# Designing a minibinder against an SseB family protein

The target was an SseB family protein from Carbonactinospora thermoautotrophica.

Target sequence: MSETGPEGLQNSMEAALARLVDGGDHLEFLQALAGSEVLLPQPEGHGEQTVLPIMQEQDGQQFIPAFTSTERLAEAGLADQEVVAVGGAELGAHWPADPLPLTLNPGSEISVAVPPEAMRALPNLLGS

Starting binder: SFITLKEFYEELQKEGLNISYEEFLKRLMEFIEKIKDKKILKRYGIYYNPLKNGGFLIWIRKSN

Co-folded model of the target and the binder:
């Protein structure tokens, strides 16, 4: 039995991420992100409200975190954290005016920061 | 309803708070460290979840 990609066939987004970390094509990664769902942390009891998460680092840096799987969420120490699944292009369409990057899988060995300009471009990358 | 920490700070500025975001964050972190218990923090409207490698998530629940 053969598997394709680093984590098998369960999450093609993680395969694109692994290729990017290994020096792969940025456009290919952004196209994969635009067409994939990511897990966005939400406060317990948010109901129908979706509140954009902002991560604070010890050095004062801020970013918007998202995770490619519940495994990556647990690795970050957030196994008890409520999430919602959101499409990458949808996130980009509503990306805030403040220039925060997205960080995929913060605290993981395969973590990537996406600049706000790239996030806002995601809706335009569907269908290459 | 829930708001971000930045949104909460901006509301406090409109009400007369005259300290930097950095100082506001420092004071908030001192309060969180004093309480420590996530269930108690939630009663104050503070939804806090630290990451293993540093950093943290936080939301503020408004009373209305």
């Amino acid at each position: 039995m053969s598997e394709t990609g680093p984590e098998g066939l369960q999450n093609s987004m993680e395969a694109a991420l692994a290729r990017l970390v290994d020096g792969g094509d940025h456009l290919e990664f952004l196209q994969a992100l635009a067409g994939s769902e990511v897990l966005l942390p939400q406060p317990e009891g948010h109901g129908e409200q979706t509140v954009l998460p902002i991560m604070q680092e010890q050095d004062g840096q801020q970013f918007i975190p998202a995770f490619t799987s519940t495994e990556r969420l647990a690795e970050a120490g957030l196994a008890d954290q409520e999430v919602v699944a959101v499409g990458g292009a949808e996130l980009g369409a509503h990306w805030p005016a403040d220039p925060l990057p997205l960080t995929l899988n913060p605290g993981s060995e395969i973590s990537v920061a996406v600049p706000p300009e790239a996030m806002r471009a995601l809706p335009n990358l569907l269908g290459s | 309803s829930f708001i971000t920490l930045k949104e909460f700070y901006e509301e406090l500025q409109k009400e007369g708070l005259n300290i930097s975001y950095e100082e506001f964050l420092k004071r908030l972190m001192e309060f969180i460290e004093k309480i420590k218990d996530k269930k108690i923090l939630k009663r104050y409207g503070i939804y806090y979840n630290p990451l293993k490698n540093g950093g943290f998530l936080i939301w503020i629940r408004k009373s209305n």

All structures were computer models, and the binding effects were predicted from them, not measured.

## The binder's strands and nearby contacts

Round 1 combined N49Y and F56R. Binder N49 had touched target L78 and hydrogen-bonded to Q81, while binder F56 lay against target Q56 and paired with its backbone. Computed binding fell sharply. The variant could not be placed reliably, and neither substitution could be singled out.

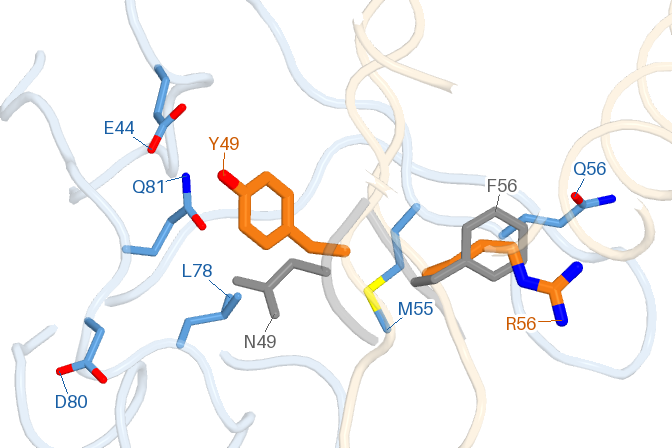
F56R and N49Y near target M55, Q56, L78 and Q81, with old side chains gray, new ones orange and target residues blue. Each close-up shows one of several predicted models, with close polar atoms joined by dashes; the text goes by what most predictions agree on, which may be fewer bonds.

In round 2, K42A replaced a binder lysine that formed a salt bridge with target E44. The modelled interaction got weaker. The pose was uncertain, but alanine cannot pair with a carboxylate, which may explain the drop.

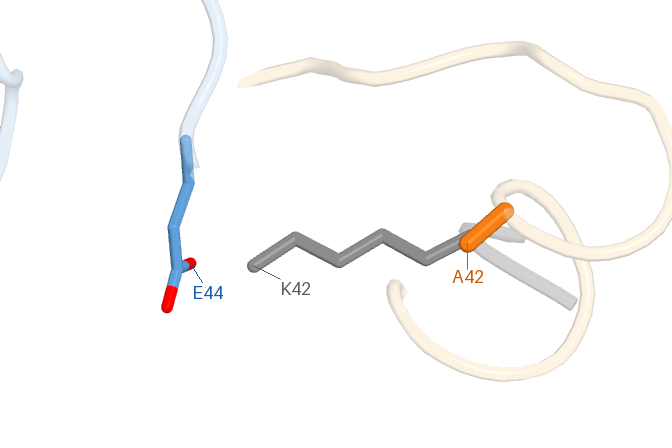
K42A beside target E44, with the variant laid onto the earlier pose.

Round 3 made S1N, L25E and L51Q. Binder S1 and L25 had only grazed target Q49 and Q56, respectively, whereas binder L51 rested on target M55 and L78. Computed binding went down, and no dependable pose emerged. A polar glutamine may have suited that hydrophobic patch poorly, though it was not tested alone.

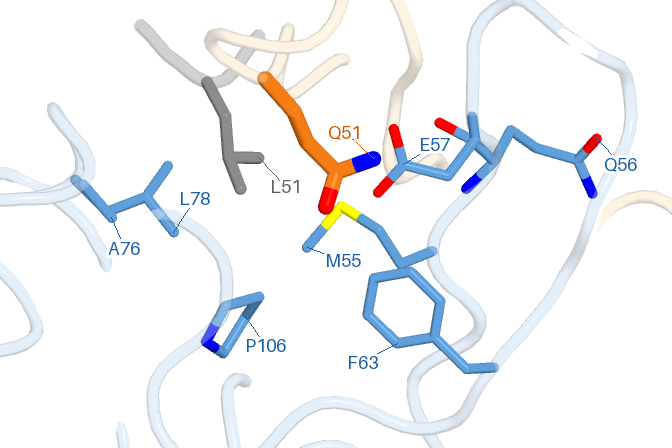
L51Q near target M55 and L78, with the variant laid onto the earlier pose.

Round 4 tried F2D. Binder F2 had nestled against target P43, H46 and V51, with its backbone hydrogen-bonded to Q49. The modelled interaction became much weaker. Although the pose was unresolved, a short, charged aspartate was probably a poor replacement for a broad nonpolar ring.

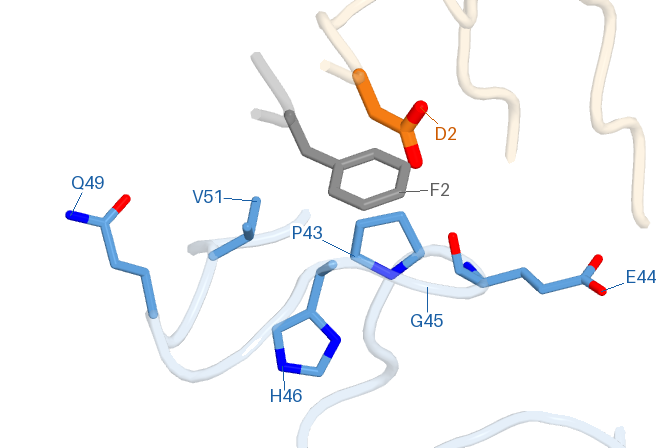
F2D near target P43, H46, Q49 and V51.

Round 5 brought together Y21V, K52I and N53H. Binder Y21 had hydrogen-bonded to target Q62, binder K52 backbone to backbone with target A76, and binder N53 to the backbone of target G107. Computed binding declined. With no trustworthy pose the cause was unclear, and the starting binder remained the best design so far.

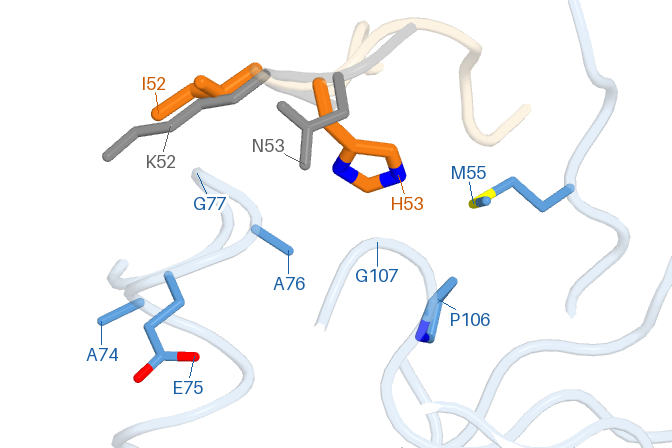
K52I and N53H near target A76 and G107.

## Around target D98, Q56 and P43

Round 6 tested K6R, where the binder's lysine had barely reached target D98. Computed binding went up, and this became the best design so far. R6 lay against D98 and formed a salt bridge with it, while binder M29 gained contact with target Q62. Arginine keeps the positive charge but spreads it over a longer, flat-ended side chain, which probably reached the carboxylate more easily.

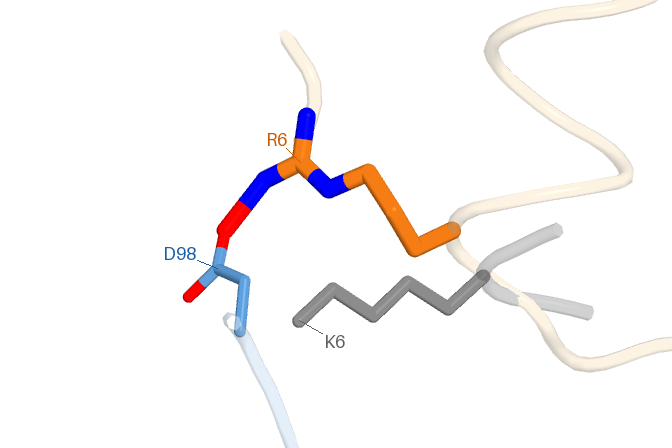
K6R beside target D98, with the old binder laid onto the new pose.

Round 7 made Y21F, G55E and F56I. Binder Y21 now only brushed target D98, binder G55 skimmed target Q56, E57 and Q58, and binder F56 still lay on target Q56. The modelled interaction weakened. F21 made no steady contact, and I56 kept the backbone bond but lost the packing. Binder E55 touched target M55 and E57, so repulsion between the glutamates may have contributed.

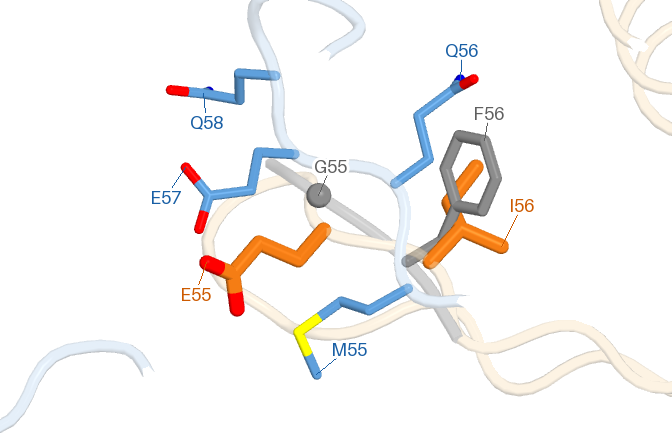
G55E and F56I near target M55, Q56, E57 and Q58.

Round 8 paired I3Y with R61M. Binder I3 had no lasting target contact, and binder R61 hardly touched target G45. Computed binding rose, and both substitutions were carried forward. Y3 formed backbone hydrogen bonds with target T50 and L52, and M61 settled on target P43, H46 and V51. Binder S1 also paired with target T50, while binder F2 left target P43 and Q49 for T50 and L52. Methionine apparently covered the patch first occupied by F2 as the N-terminus lined up along the target backbone, but the credit could not be divided.

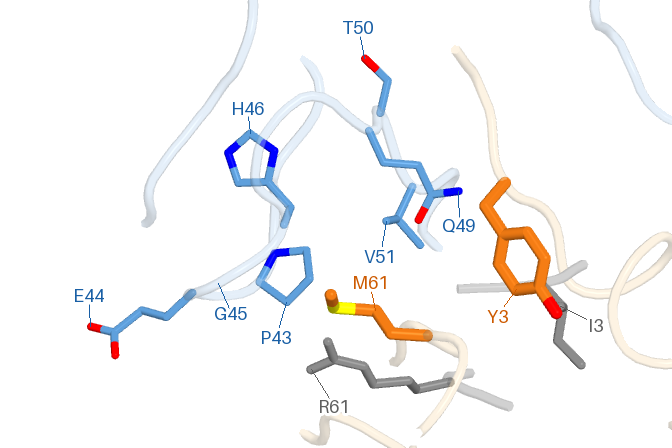
R61M and I3Y near target P43, H46, T50 and V51.

In round 9, the substitutions were F56S and W59I. Binder F56 lay on target Q56, and binder W59 spanned target P41, Q42, P43, V51, P53 and Q81, hydrogen-bonding to the P41 backbone. A large fall in computed binding followed. S56 retained only its backbone bond, and I59 lost target P41 and Q81. Isoleucine has neither tryptophan's breadth nor its ring NH, a likely part of the cost.

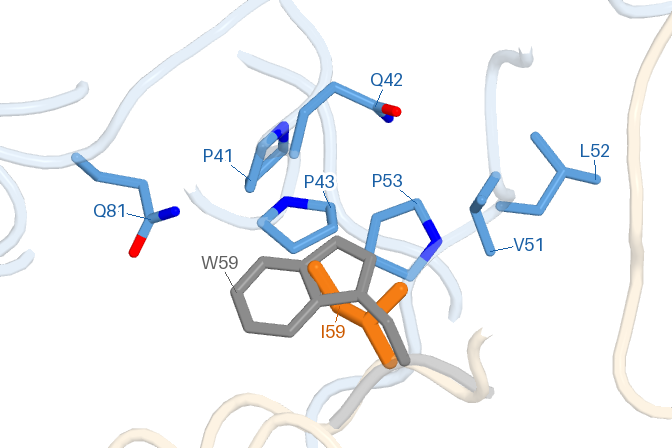
W59I among target P41, Q42, P43, V51, P53 and Q81.

Round 10 combined the reversion R6K with Y47L and F56L. In the current model, binder R6 lightly touched target P96, A97 and D98, binder Y47 rested on target P43, and binder F56 on target Q56. The modelled interaction was far weaker. K6 touched D98 and L47 still met P43, but L56 kept only its backbone bond, and binder Y3 lost its bond to target T50. The smaller residue at 56 and the undoing of round 6 could both have mattered.

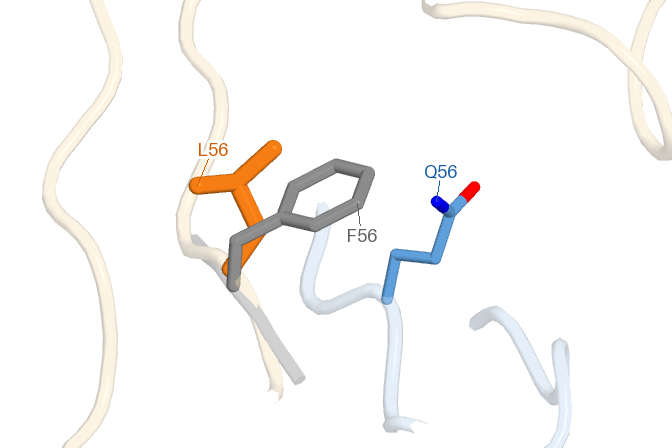
F56L beside target Q56.

## The interface margins and the binder's helices

Round 11 tried G54Y, at a binder glycine that just brushed target Q58. Computed binding dropped. Y54 reached target A76 and G107, and binder L51 gained target L78, so the contacts did not explain the result. Glycine may have allowed a backbone shape that tyrosine disfavors.

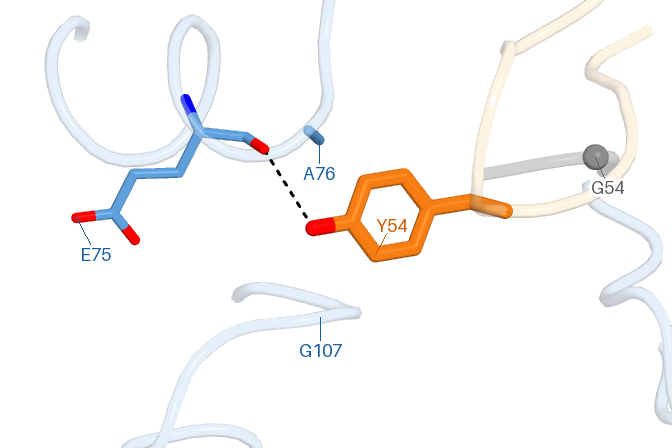
G54Y near target E75, A76 and G107, with the old binder laid onto the new pose.

Round 12 made L41A in the binder's third helix, where the leucine had no steady target contact. The modelled interaction weakened greatly. A41 made none either, but binder S1 and Y3 lost backbone bonds to target T50 and L52, respectively, and binder L25 left target Q62. The leucine may have supported the fold that positioned these residues.

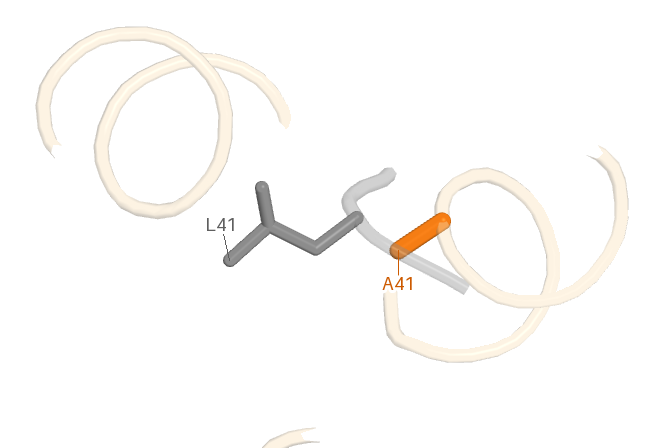
L41A, with no target residue close enough to be drawn.

Round 13 introduced T4S, L5R and I58V. Binder T4 had touched target L52 and P96. Binder L5 and I58 both lay on target I54, with I58 also bonded to its backbone. Computed binding climbed sharply, making this the best design so far. S4 and V58 preserved the earlier contacts. R5 lay along target I54 and L100, hydrogen-bonded to Q62 and formed a salt bridge with D98, while binder R6 gained a hydrogen bond to the target A97 backbone. Arginine's nonpolar stem and charged tip plausibly suited this mixed surface, although L5R was never tested alone.

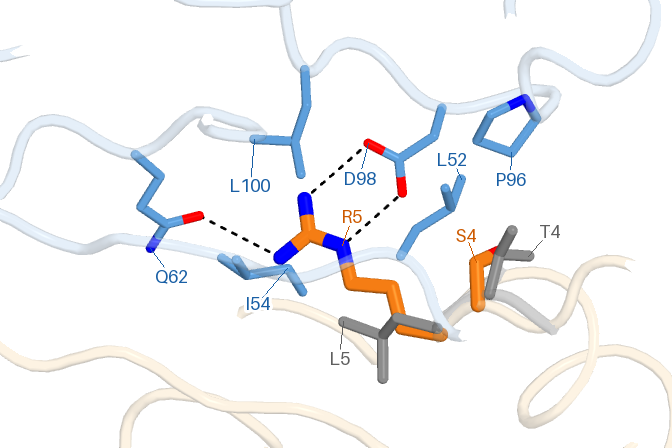
L5R and T4S near target L52, I54, Q62, P96, D98 and L100.

## Along the target's P41 to E57 stretch

Round 14 made S1H, F56E and L57S. Binder S1 had paired with the target T50 backbone, binder F56 lay on target Q56, and binder L57 sat against target P41, M55 and L78. Computed binding fell steeply. No reliable pose was found, but replacing hydrophobic strand residues with polar ones may have undermined the packing.

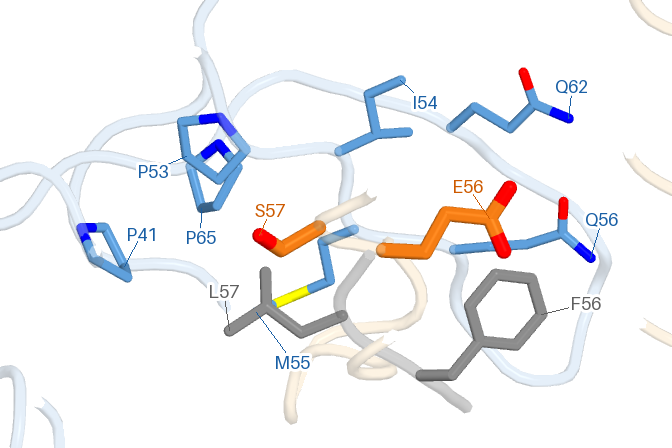
L57S and F56E near target P41, M55 and Q56, with the variant laid onto the earlier pose.

Round 15 paired Y47M with M61I. Both original binder residues touched target P43, and M61 also covered target H46 and V51. The modelled interaction got weaker. M47 still reached P43, whereas I61 held only H46 and V51, and binder S1 lost its bond to target T50. The shorter, branched isoleucine perhaps could not span the patch.

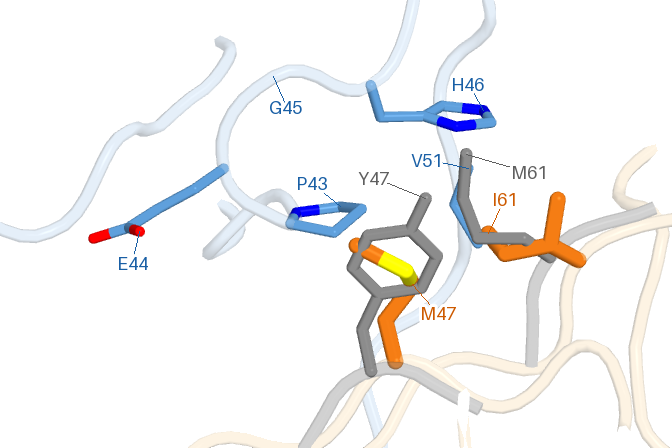
M61I and Y47M near target P43, H46 and V51.

In round 16, N49K and V58L replaced the binder asparagine hydrogen-bonded to target Q81 and the binder valine lying on target I54. Computed binding went down. K49 touched target L78 without bonding to Q81, and L58 kept its backbone bond to I54 but no longer packed there. Either loss could have counted, and leucine also favors strands less than valine or isoleucine does.

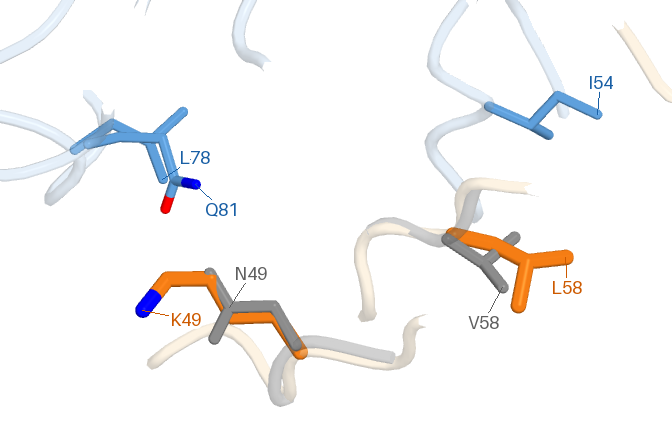
V58L and N49K near target I54, L78 and Q81.

Round 17 tested N53T and M61S. Binder N53 was only marginally in contact with target Q58, while binder M61 covered target P43, H46 and V51. The modelled interaction became far weaker. T53 still skimmed Q58, but S61 barely reached H46, and binder S4 and R6 left target P96. Together with round 15, this suggested that position 61 needed a long nonpolar side chain.

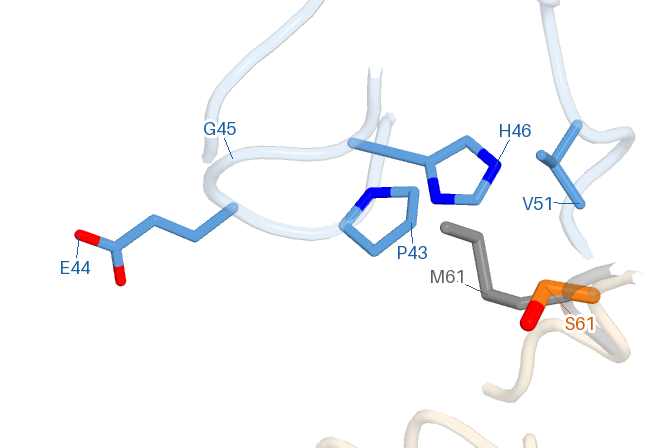
M61S near target P43, H46 and V51.

Round 18 combined G55I and I60F. Binder G55 had grazed target Q56, E57 and Q58, and binder I60 had grazed target V51. Computed binding went down by a large margin. I55 met target M55 and E57 and F60 met target I54, but binder S1 and Y3 both lost their backbone bonds to target T50. The added bulk may have displaced the N-terminus.

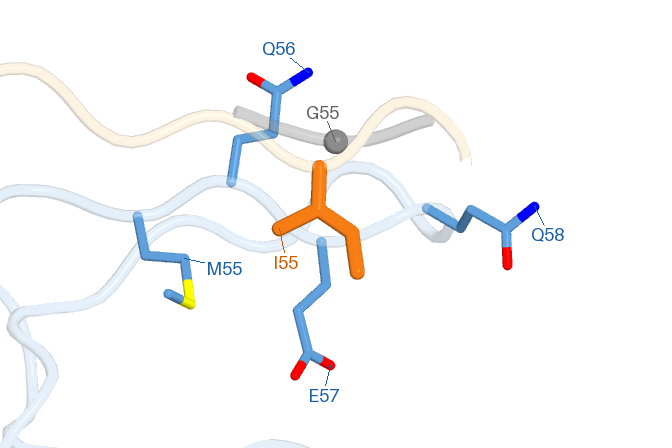
G55I near target M55, Q56, E57 and Q58.

## What the target wants from a binder

The best design overall came from round 13 and carried I3Y, T4S, L5R, K6R, I58V and R61M. Its interface was confidently modelled, and its computed binding was far stronger than that of the starting binder.

Final binder: SFYSRREFYEELQKEGLNISYEEFLKRLMEFIEKIKDKKILKRYGIYYNPLKNGGFLVWIMKSN

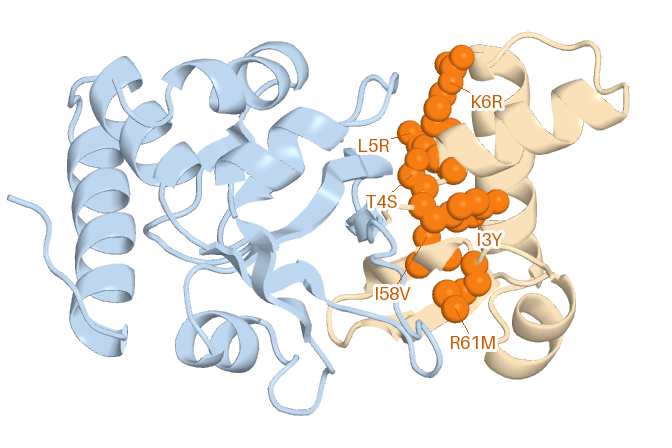
The final complex, with the target pale blue, the binder pale orange and side chains that differ from the start as orange spheres.

The predictions favored backbone pairing of binder S1 and Y3 along target T50 and L52, and of binder F56 and V58 along target Q56 and I54. Around this frame they favored aromatic binder residues at 2, 56 and 59, leucines at 51 and 57 against target M55, and a long, flexible methionine at 61 over target P43, H46 and V51. Among polar contacts, they favored binder arginines at 5 and 6 near target D98, and binder N49 facing target Q81. Many of these preferences rested on substitutions made together.

The predictions argued against shrinking the hydrophobic anchors or making them polar, enlarging binder G54 or G55, and placing an acid beside target E57. They also favored keeping binder K42, initially paired with target E44, and binder L41, which mattered without any steady contact with the target.